# Side-chain swaps in an antibody Fv against a putative endonuclease

The target is a putative endonuclease from Alphaproteobacteria, or possibly one domain of it.

Target sequence: MEEQAFVYIMASGFNGTIYLGSTLNLAKRVWEHRNAVVAGFTKKYDCKLLVWYELAGSWEAARQRELHMKEWKRDWKLREINGFNPSWDDLYDRIALP

Starting Fv: VH: EVQLQQSGPVLVKPGASVKISCKASGYTFTDYAIHWVRQSNGKSLEWIGRIATVSLYISYKHNFKDKASLTVDKSSSTAYMELHSLTSEDSAVYYCARDGDFYWGQGTTLTVSS VL: QAVVTQESALTTSPGETVTLTCRSSTGIKIGLAMVNWVQEKPDHLFTGLIAGTKKRVPGVPARFSGSLIGDKAALTITGAQTEDEAIYFCALYLGSFLVFGGGTKLTVL

Computed backbone of the complex, before any changes:
């Protein structure tokens, strides 16, 4: 299986608390957040919904994208979510499909 | 009613640059990004790029990175695409489309004649 | 680099249910994309129908629905009408960029 790099946003709900991260295995990383198996921001603030993601061309690109977006105002990140996923649906089930 | 009104058709010579406008109305312009797409004679749609109207972050399809320049003017609620170093292969109808529910402009026909 | 494949043409009759499909040929599983569906009518009239794989754009008739079926995204027209004769494109939205399929010409006879 070829690894795919992603930048992603977890949320606690519609317009809720958001968490930005990057990963080489989106389904596994999101599963870990959803099940609160590690300590950290998403466990503390109950950010269990996958609401946004972006495929990156490499791990380096994903990391740079994440670093740039971490400096963004919250409103800018919400607009990216609203454009990609207007309903703020939890996208986990679709990305976990075989 | 969301509307995207594009500038009129353009005829230019090879090597020229053109700037196509896309004026948005019926919503808050900075709430959604603007995508640019072209349709060449022969049917396929090509995504060119996307500009986030609030953060000004731009994504380009790789082959358009040196061909297109995306900008916005927030005060006039207008997005722009400038196309550079035009050749006959760039003749197409160019569209803007709003992010989210994807409302489309009416298209701008570009003809590059040799 | 994803390649997006659609049927080149389909024919249906008024009142019938027809399903158009959209699949990724390489690199990207369809479930990793938010799939948009767009209708093109004569004189380059483009209308968004479905965003986010399943969400009907406001104002689009209820006979249009979007779904995932196996490794494909699907646009279903339940009870096709003569005015539904058009070209239908899918687009895979992968964060900040889109990839379009080649389009399906739907004929309603």

The site spans target helices (including Arg65, Trp76, Arg79, Glu80, Gly83, Phe84 and Arg94), strands (Phe6, Tyr53 and Glu54) and nearby loops. All structures are modelled, and each effect on binding comes from a computed score rather than an experiment.

Antibody residues are marked HC (heavy chain) or LC (light chain) and numbered sequentially along each chain; unmarked residues are the target's. Each mutant is built on and compared with the parent sequence, the best design so far.

## HC Asp99Gly and LC Tyr93Trp

HC Asp99 in CDR-H3 rests against Gly83, and LC Tyr93 in CDR-L3 against Phe84. Swapping them for glycine and tryptophan is predicted to weaken binding greatly. No reliable complex emerges, so neither swap can be singled out.

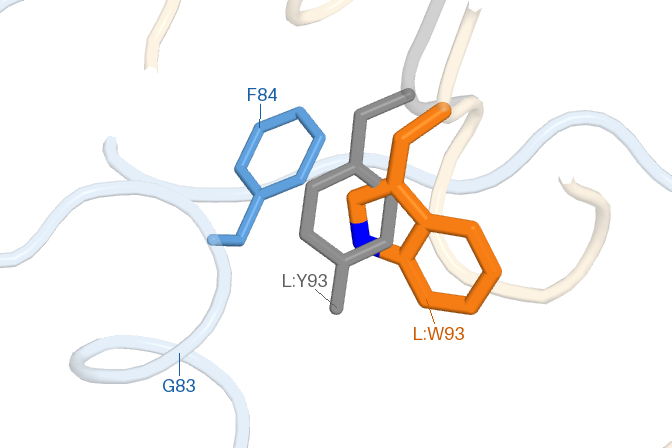
LC Tyr93Trp, with the old side chain gray, the new one orange, and target Gly83 and Phe84 blue. In every panel, a dashed line is a polar contact in that particular model; the text counts only contacts that most of the models share.

## HC Tyr32Trp and LC Leu32Glu

Tryptophan replaces HC Tyr32, which touches Gly83. Glutamate replaces LC Leu32 in CDR-L1, which lies against Phe6 and Ile95 while its backbone bonds to Tyr53. Predicted binding is much weaker, with no trustworthy pose. Burying a charge among hydrophobic residues is one plausible cost.

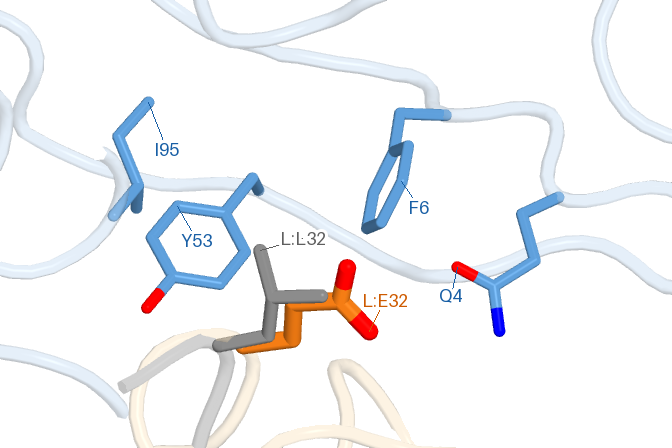
LC Leu32Glu beside Gln4, Phe6, Tyr53 and Ile95.

## HC Gly100Ala and LC Leu94Val

HC Gly100 and LC Leu94 form main-chain hydrogen bonds with Gly83 and Leu55, respectively. With alanine and valine there, the modelled interaction gets far weaker. Both bonds vanish, although the alanine still touches Gly83. Light-chain contacts with Phe6, Pro86 and Pro98 also go, suggesting a wider shift.

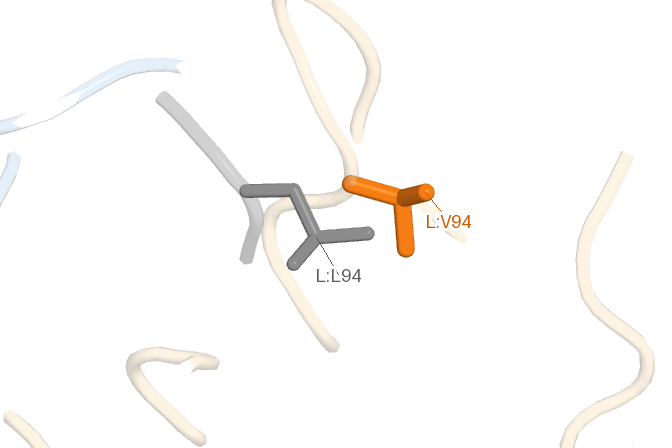
LC Leu94Val, with no target residue near enough to draw.

## HC Val54Phe and LC Met34Phe

HC Val54 in CDR-H2 meets Trp76 and Arg79, while LC Met34 in CDR-L1 sits among Phe84, Asn85, Leu91 and Arg94. Phenylalanine at both positions is far inferior by the score. The rings keep those partners, and HC Phe54 adds Glu80. However, light-chain contacts with Pro86 and Leu55 are lost, and HC Arg50 nears the similarly charged Arg65. The bulk may displace neighbouring loops.

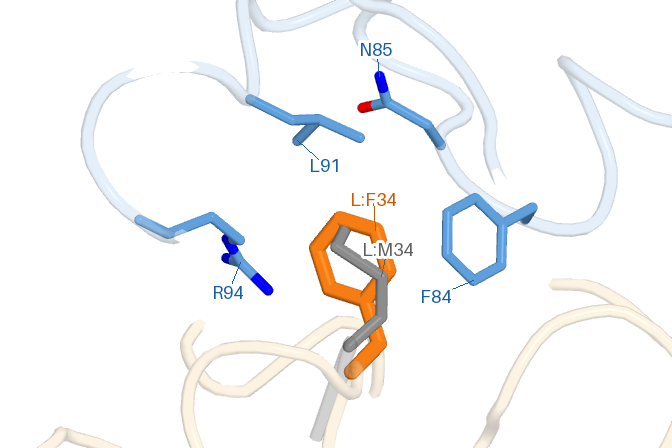
LC Met34Phe among Phe84, Asn85, Leu91 and Arg94.

## HC Tyr32Asn and LC Met34Asp

This mutant trades the HC Tyr32 ring on Gly83 for asparagine, and LC Met34, beside Phe84 and Leu91, for aspartate. It is expected to hurt badly. The Fv cannot be placed reliably; a carboxylate may be costly in this partly hydrophobic spot, despite nearby Arg94.

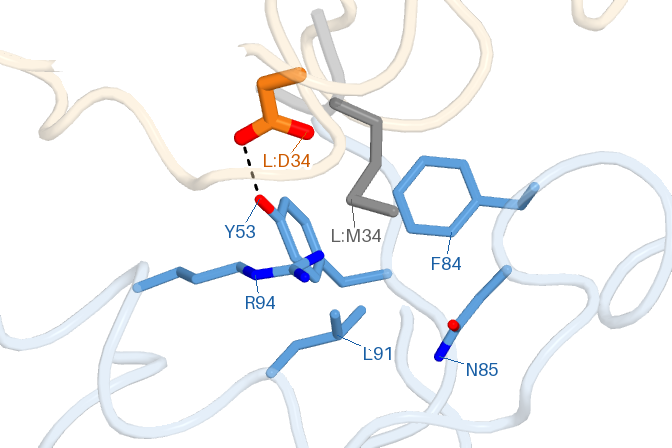
LC Met34Asp with Tyr53, Phe84, Asn85, Leu91 and Arg94.

## LC Ala33Asp and LC Phe97Leu

LC Ala33 only grazes Tyr53 and Arg94, and LC Phe97 in CDR-L3 leans on Leu55. Aspartate and leucine in their places make predicted binding much weaker. The docking is too uncertain to show why.

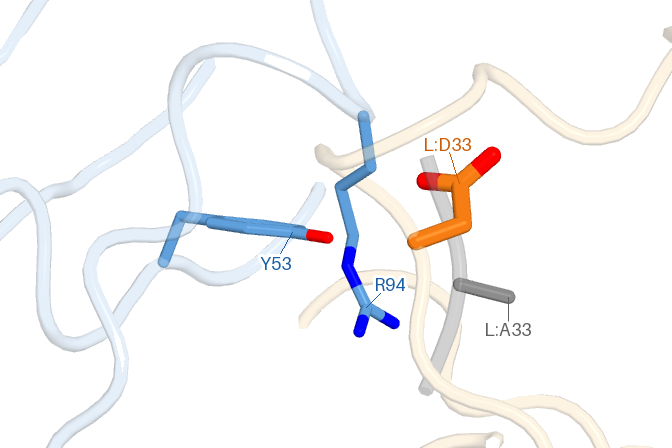
LC Ala33Asp, overlaid on the parent's pose, near Tyr53 and Arg94.

## LC Ala33Ser and LC Leu94Asp

Serine replaces the lightly engaged LC Ala33, and aspartate replaces LC Leu94, the backbone partner of Leu55. The pair is predicted to weaken binding sharply. Without a dependable structure, the cause stays open.

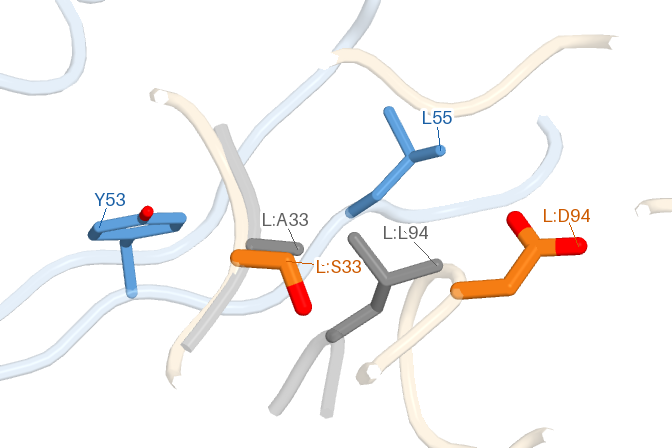
LC Ala33Ser and LC Leu94Asp with Tyr53 and Leu55.

## LC Gly31Ser and LC Phe97Arg

LC Gly31, which brushes Tyr53, Arg94 and Ile95, becomes serine, and LC Phe97, on Leu55, becomes arginine. Predicted binding is essentially unchanged, so the starting Fv remains the parent sequence. The serine hydrogen-bonds to Arg94, while the arginine finds no lasting partner. Gain and loss may cancel, or both may be minor.

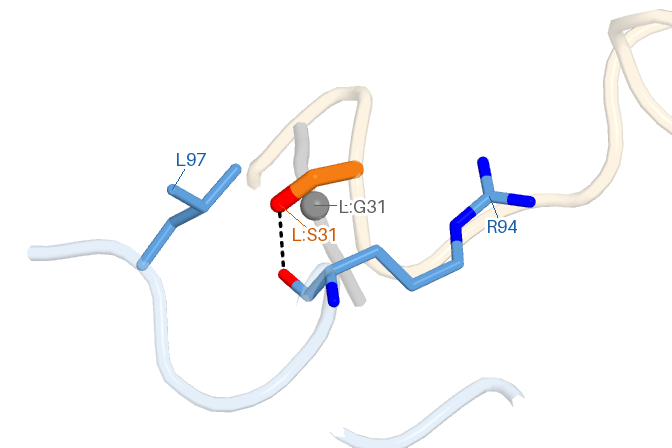
LC Gly31Ser next to Arg94 and Leu97.

## HC Ser55Met and HC Asp99His

HC Ser55 in CDR-H2 lies against Trp72 and Trp76, and HC Asp99 against Gly83. The mutant carrying methionine and histidine is far inferior by the score. No convincing pose forms, perhaps because the larger side chains lack room.

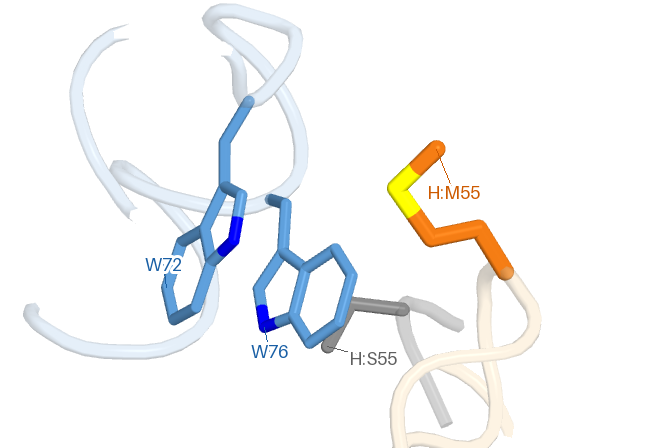
HC Ser55Met beside Trp72 and Trp76.

## LC Ala33Phe and LC Met34Ser

LC Ala33, at the fringe of Tyr53 and Arg94, grows to phenylalanine. LC Met34, touching Phe84, Asn85, Leu91 and Arg94, shrinks to serine. Predicted binding is stronger, and both swaps enter the parent sequence.

LC Ser34 touches Phe84 and hydrogen-bonds to its backbone and to Arg94. The backbones of LC Phe33 and LC Gly31 also bond to Arg94, LC Leu32 settles against Tyr53, and LC Lys55 reaches Ser87. A small hydroxyl side chain may let CDR-L1 seat more closely, outweighing lost backbone bonds to Gly83 and Leu55 and lost packing on Trp72. Neither swap is tested alone.

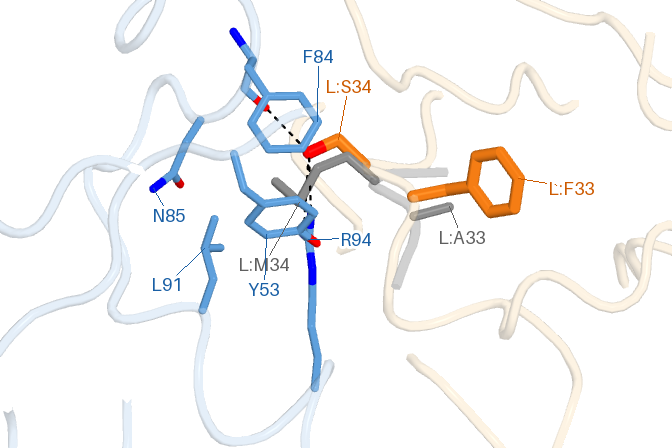
LC Met34Ser and LC Ala33Phe with Tyr53, Phe84, Asn85, Leu91 and Arg94.

## HC Asp99Glu and LC Ile28Trp

HC Asp99, on Gly83, lengthens to glutamate, and LC Ile28, which now just skims Gln4 and Leu55, becomes tryptophan. The modelled interaction gets much weaker. The tryptophan lies against both Gln4 and Leu55, but the glutamate approaches Glu80, and CDR-L1 loses bonds to Tyr53 and Arg94. Charge repulsion and a disturbed loop may outweigh the added packing.

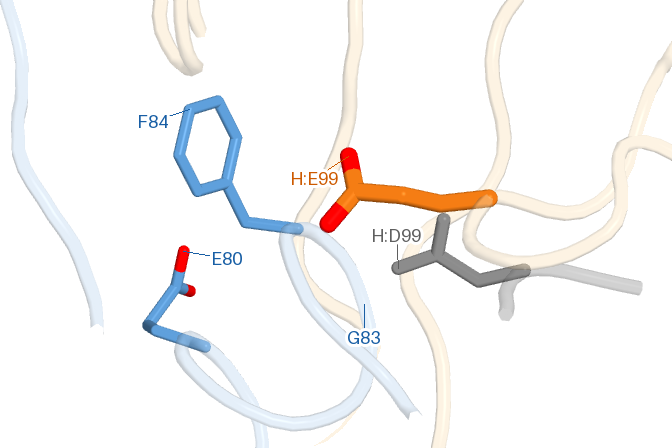
HC Asp99Glu near Glu80, Gly83 and Phe84.

## LC Phe33Ala and LC Ser34Asn

LC Phe33, whose backbone bonds to Arg94, reverts to alanine, while LC Ser34, bonded to Phe84 and Arg94, becomes asparagine. This is expected to hurt greatly. Asparagine keeps the serine's contacts, yet LC Gly31 and LC Leu32 lose contacts with Tyr53, and LC Thr53 loses Arg94. The ring, the serine or both may help position their neighbours.

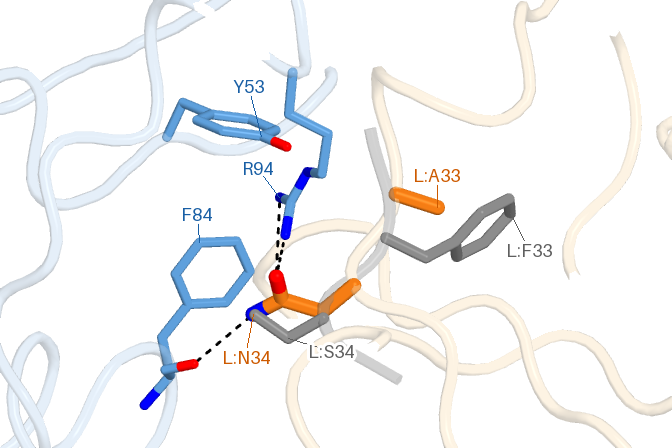
LC Ser34Asn and LC Phe33Ala beside Tyr53, Phe84 and Arg94.

## HC Ser55Gly and LC Ile28Val

Glycine replaces HC Ser55, which rests on Trp76, and valine replaces LC Ile28, at the edge of Gln4 and Leu55. Together they are predicted to strengthen binding, and this mutant becomes the parent sequence.

Neither new residue makes much contact. Instead, the contacts around Arg79 rearrange: HC Ala52 now touches it, HC Val54 trades packing for a backbone bond to it, and HC Thr30 and HC Asp31 lose their hydrogen bond and salt bridge. Glycine's flexibility may let CDR-H2 settle, even with HC Arg50 now near the positive Arg79, but the valine could also contribute.

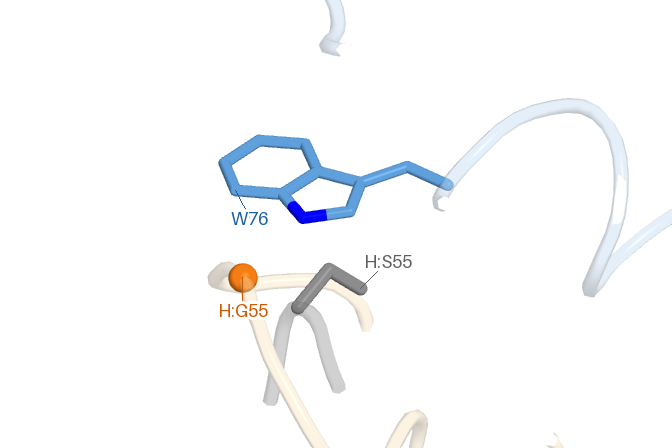
HC Ser55Gly next to Trp76.

## HC Tyr57Asn and HC Asp99Pro

HC Tyr57 lies against Arg65 and hydrogen-bonds to it, while HC Asp99 touches Gly83. With asparagine and proline, predicted binding is far weaker. Proline keeps the Gly83 contact, but asparagine scarcely reaches Arg65, and LC Ser34 loses Arg94. Shorter reach or a stiffer CDR-H3 could be responsible.

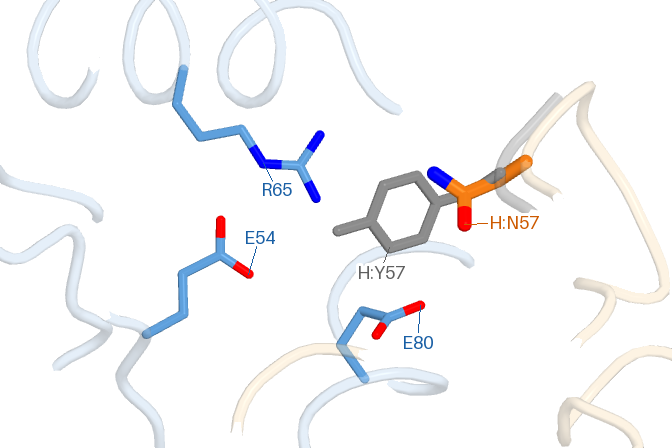
HC Tyr57Asn with Glu54, Arg65 and Glu80.

## HC Tyr57Trp and LC Tyr93Phe

Two tyrosines become other aromatics: HC Tyr57, the partner of Arg65, and LC Tyr93, which now touches Gly83 and Phe84. The mutant is inferior by the score. Tryptophan meets Arg65 without the hydrogen bond, and phenylalanine keeps only Phe84, so one or both hydroxyls probably matter.

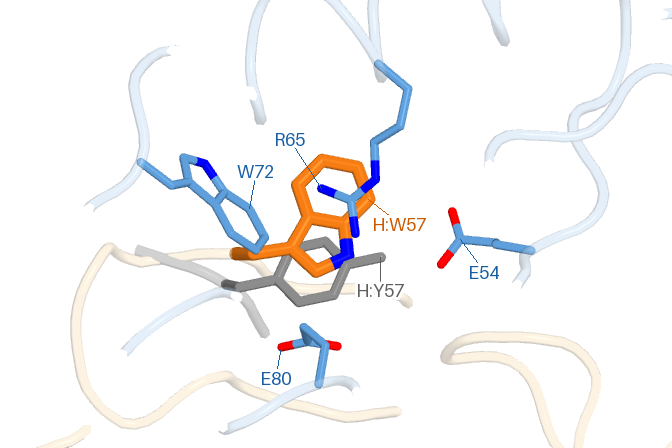
HC Tyr57Trp among Glu54, Arg65, Trp72 and Glu80.

## LC Leu32Ala and LC Ser34Asn

Alanine replaces LC Leu32, nestled against Phe6, Tyr53 and Ile95, and asparagine replaces LC Ser34, bonded to Phe84 and Arg94. The modelled interaction gets far weaker. The hydrogen bonds at both positions survive, but the leucine's hydrophobic packing is gone. That loss is a likely cause, though asparagine may also fit less well.

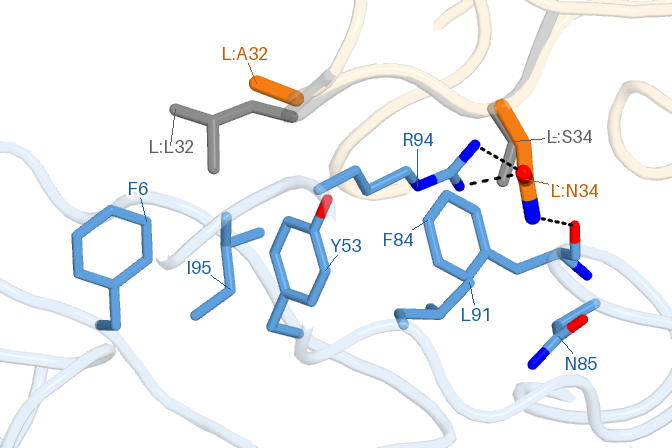
LC Leu32Ala and LC Ser34Asn with target residues including Phe6, Tyr53, Phe84, Arg94 and Ile95.

## HC Gly100Tyr and LC Thr53Trp

HC Gly100 lightly contacts Asn82, Gly83 and Pro86, and LC Thr53 in CDR-L2 hydrogen-bonds to Arg94. Swapping in tyrosine and tryptophan is expected to hurt severely. No credible complex results, possibly because the large rings crowd the interface.

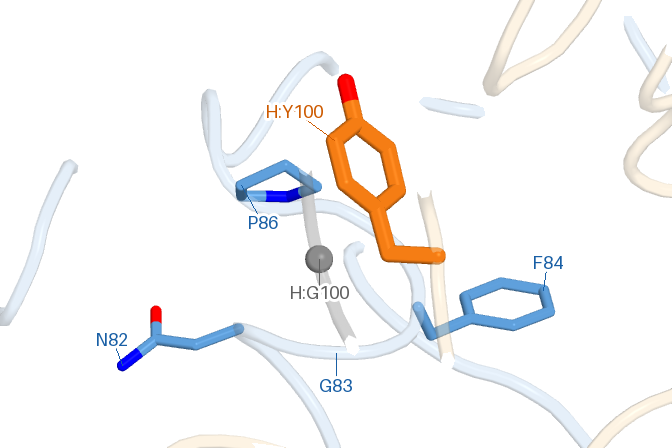
HC Gly100Tyr near Asn82, Gly83, Phe84 and Pro86.

## The resulting design and what the target wants

The best design carries LC Ala33Phe, LC Met34Ser, HC Ser55Gly and LC Ile28Val, and its predicted binding is stronger than the starting Fv's.

Final Fv: VH: EVQLQQSGPVLVKPGASVKISCKASGYTFTDYAIHWVRQSNGKSLEWIGRIATVGLYISYKHNFKDKASLTVDKSSSTAYMELHSLTSEDSAVYYCARDGDFYWGQGTTLTVSS VL: QAVVTQESALTTSPGETVTLTCRSSTGVKIGLFSVNWVQEKPDHLFTGLIAGTKKRVPGVPARFSGSLIGDKAALTITGAQTEDEAIYFCALYLGSFLVFGGGTKLTVL

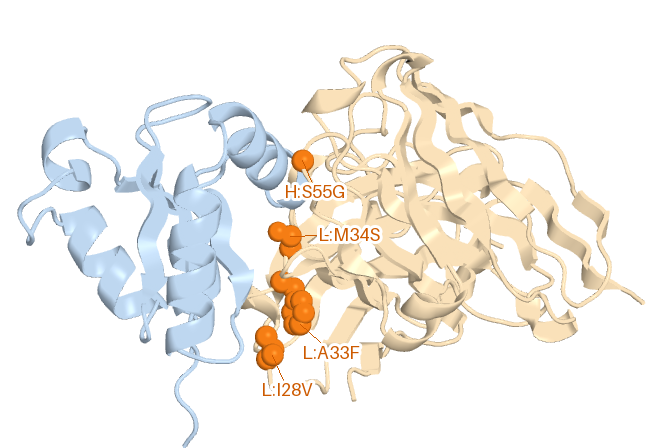
The whole final complex, with the target pale blue, the Fv pale orange and side chains that differ from the start as orange spheres.

Because the swaps come in pairs, preferences at single positions are inferences. The predictions favor a CDR-L1 that combines hydrophobic packing with hydrogen bonds: LC Leu32 against Phe6, Tyr53 and Ile95, and LC Phe33 with a small, polar LC Ser34 at Phe84 and Arg94. LC Gly31 and LC Thr53 add bonds to Arg94.

Elsewhere they favor tyrosines at HC 57, for Arg65, and LC 93, for Gly83 and Phe84. They also favor compact HC Val54 and HC Gly55 near Trp76 and Arg79, with HC Asp99 and HC Gly100 retained beside Gly83. HC Arg50, never swapped, supplies a salt bridge to Glu80.

The predictions argue against new acidic residues at LC 32 to 34, trimming LC Leu32, extending a negative charge toward Glu80, and adding bulk where CDR-H2 and CDR-H3 meet the target's helical surface.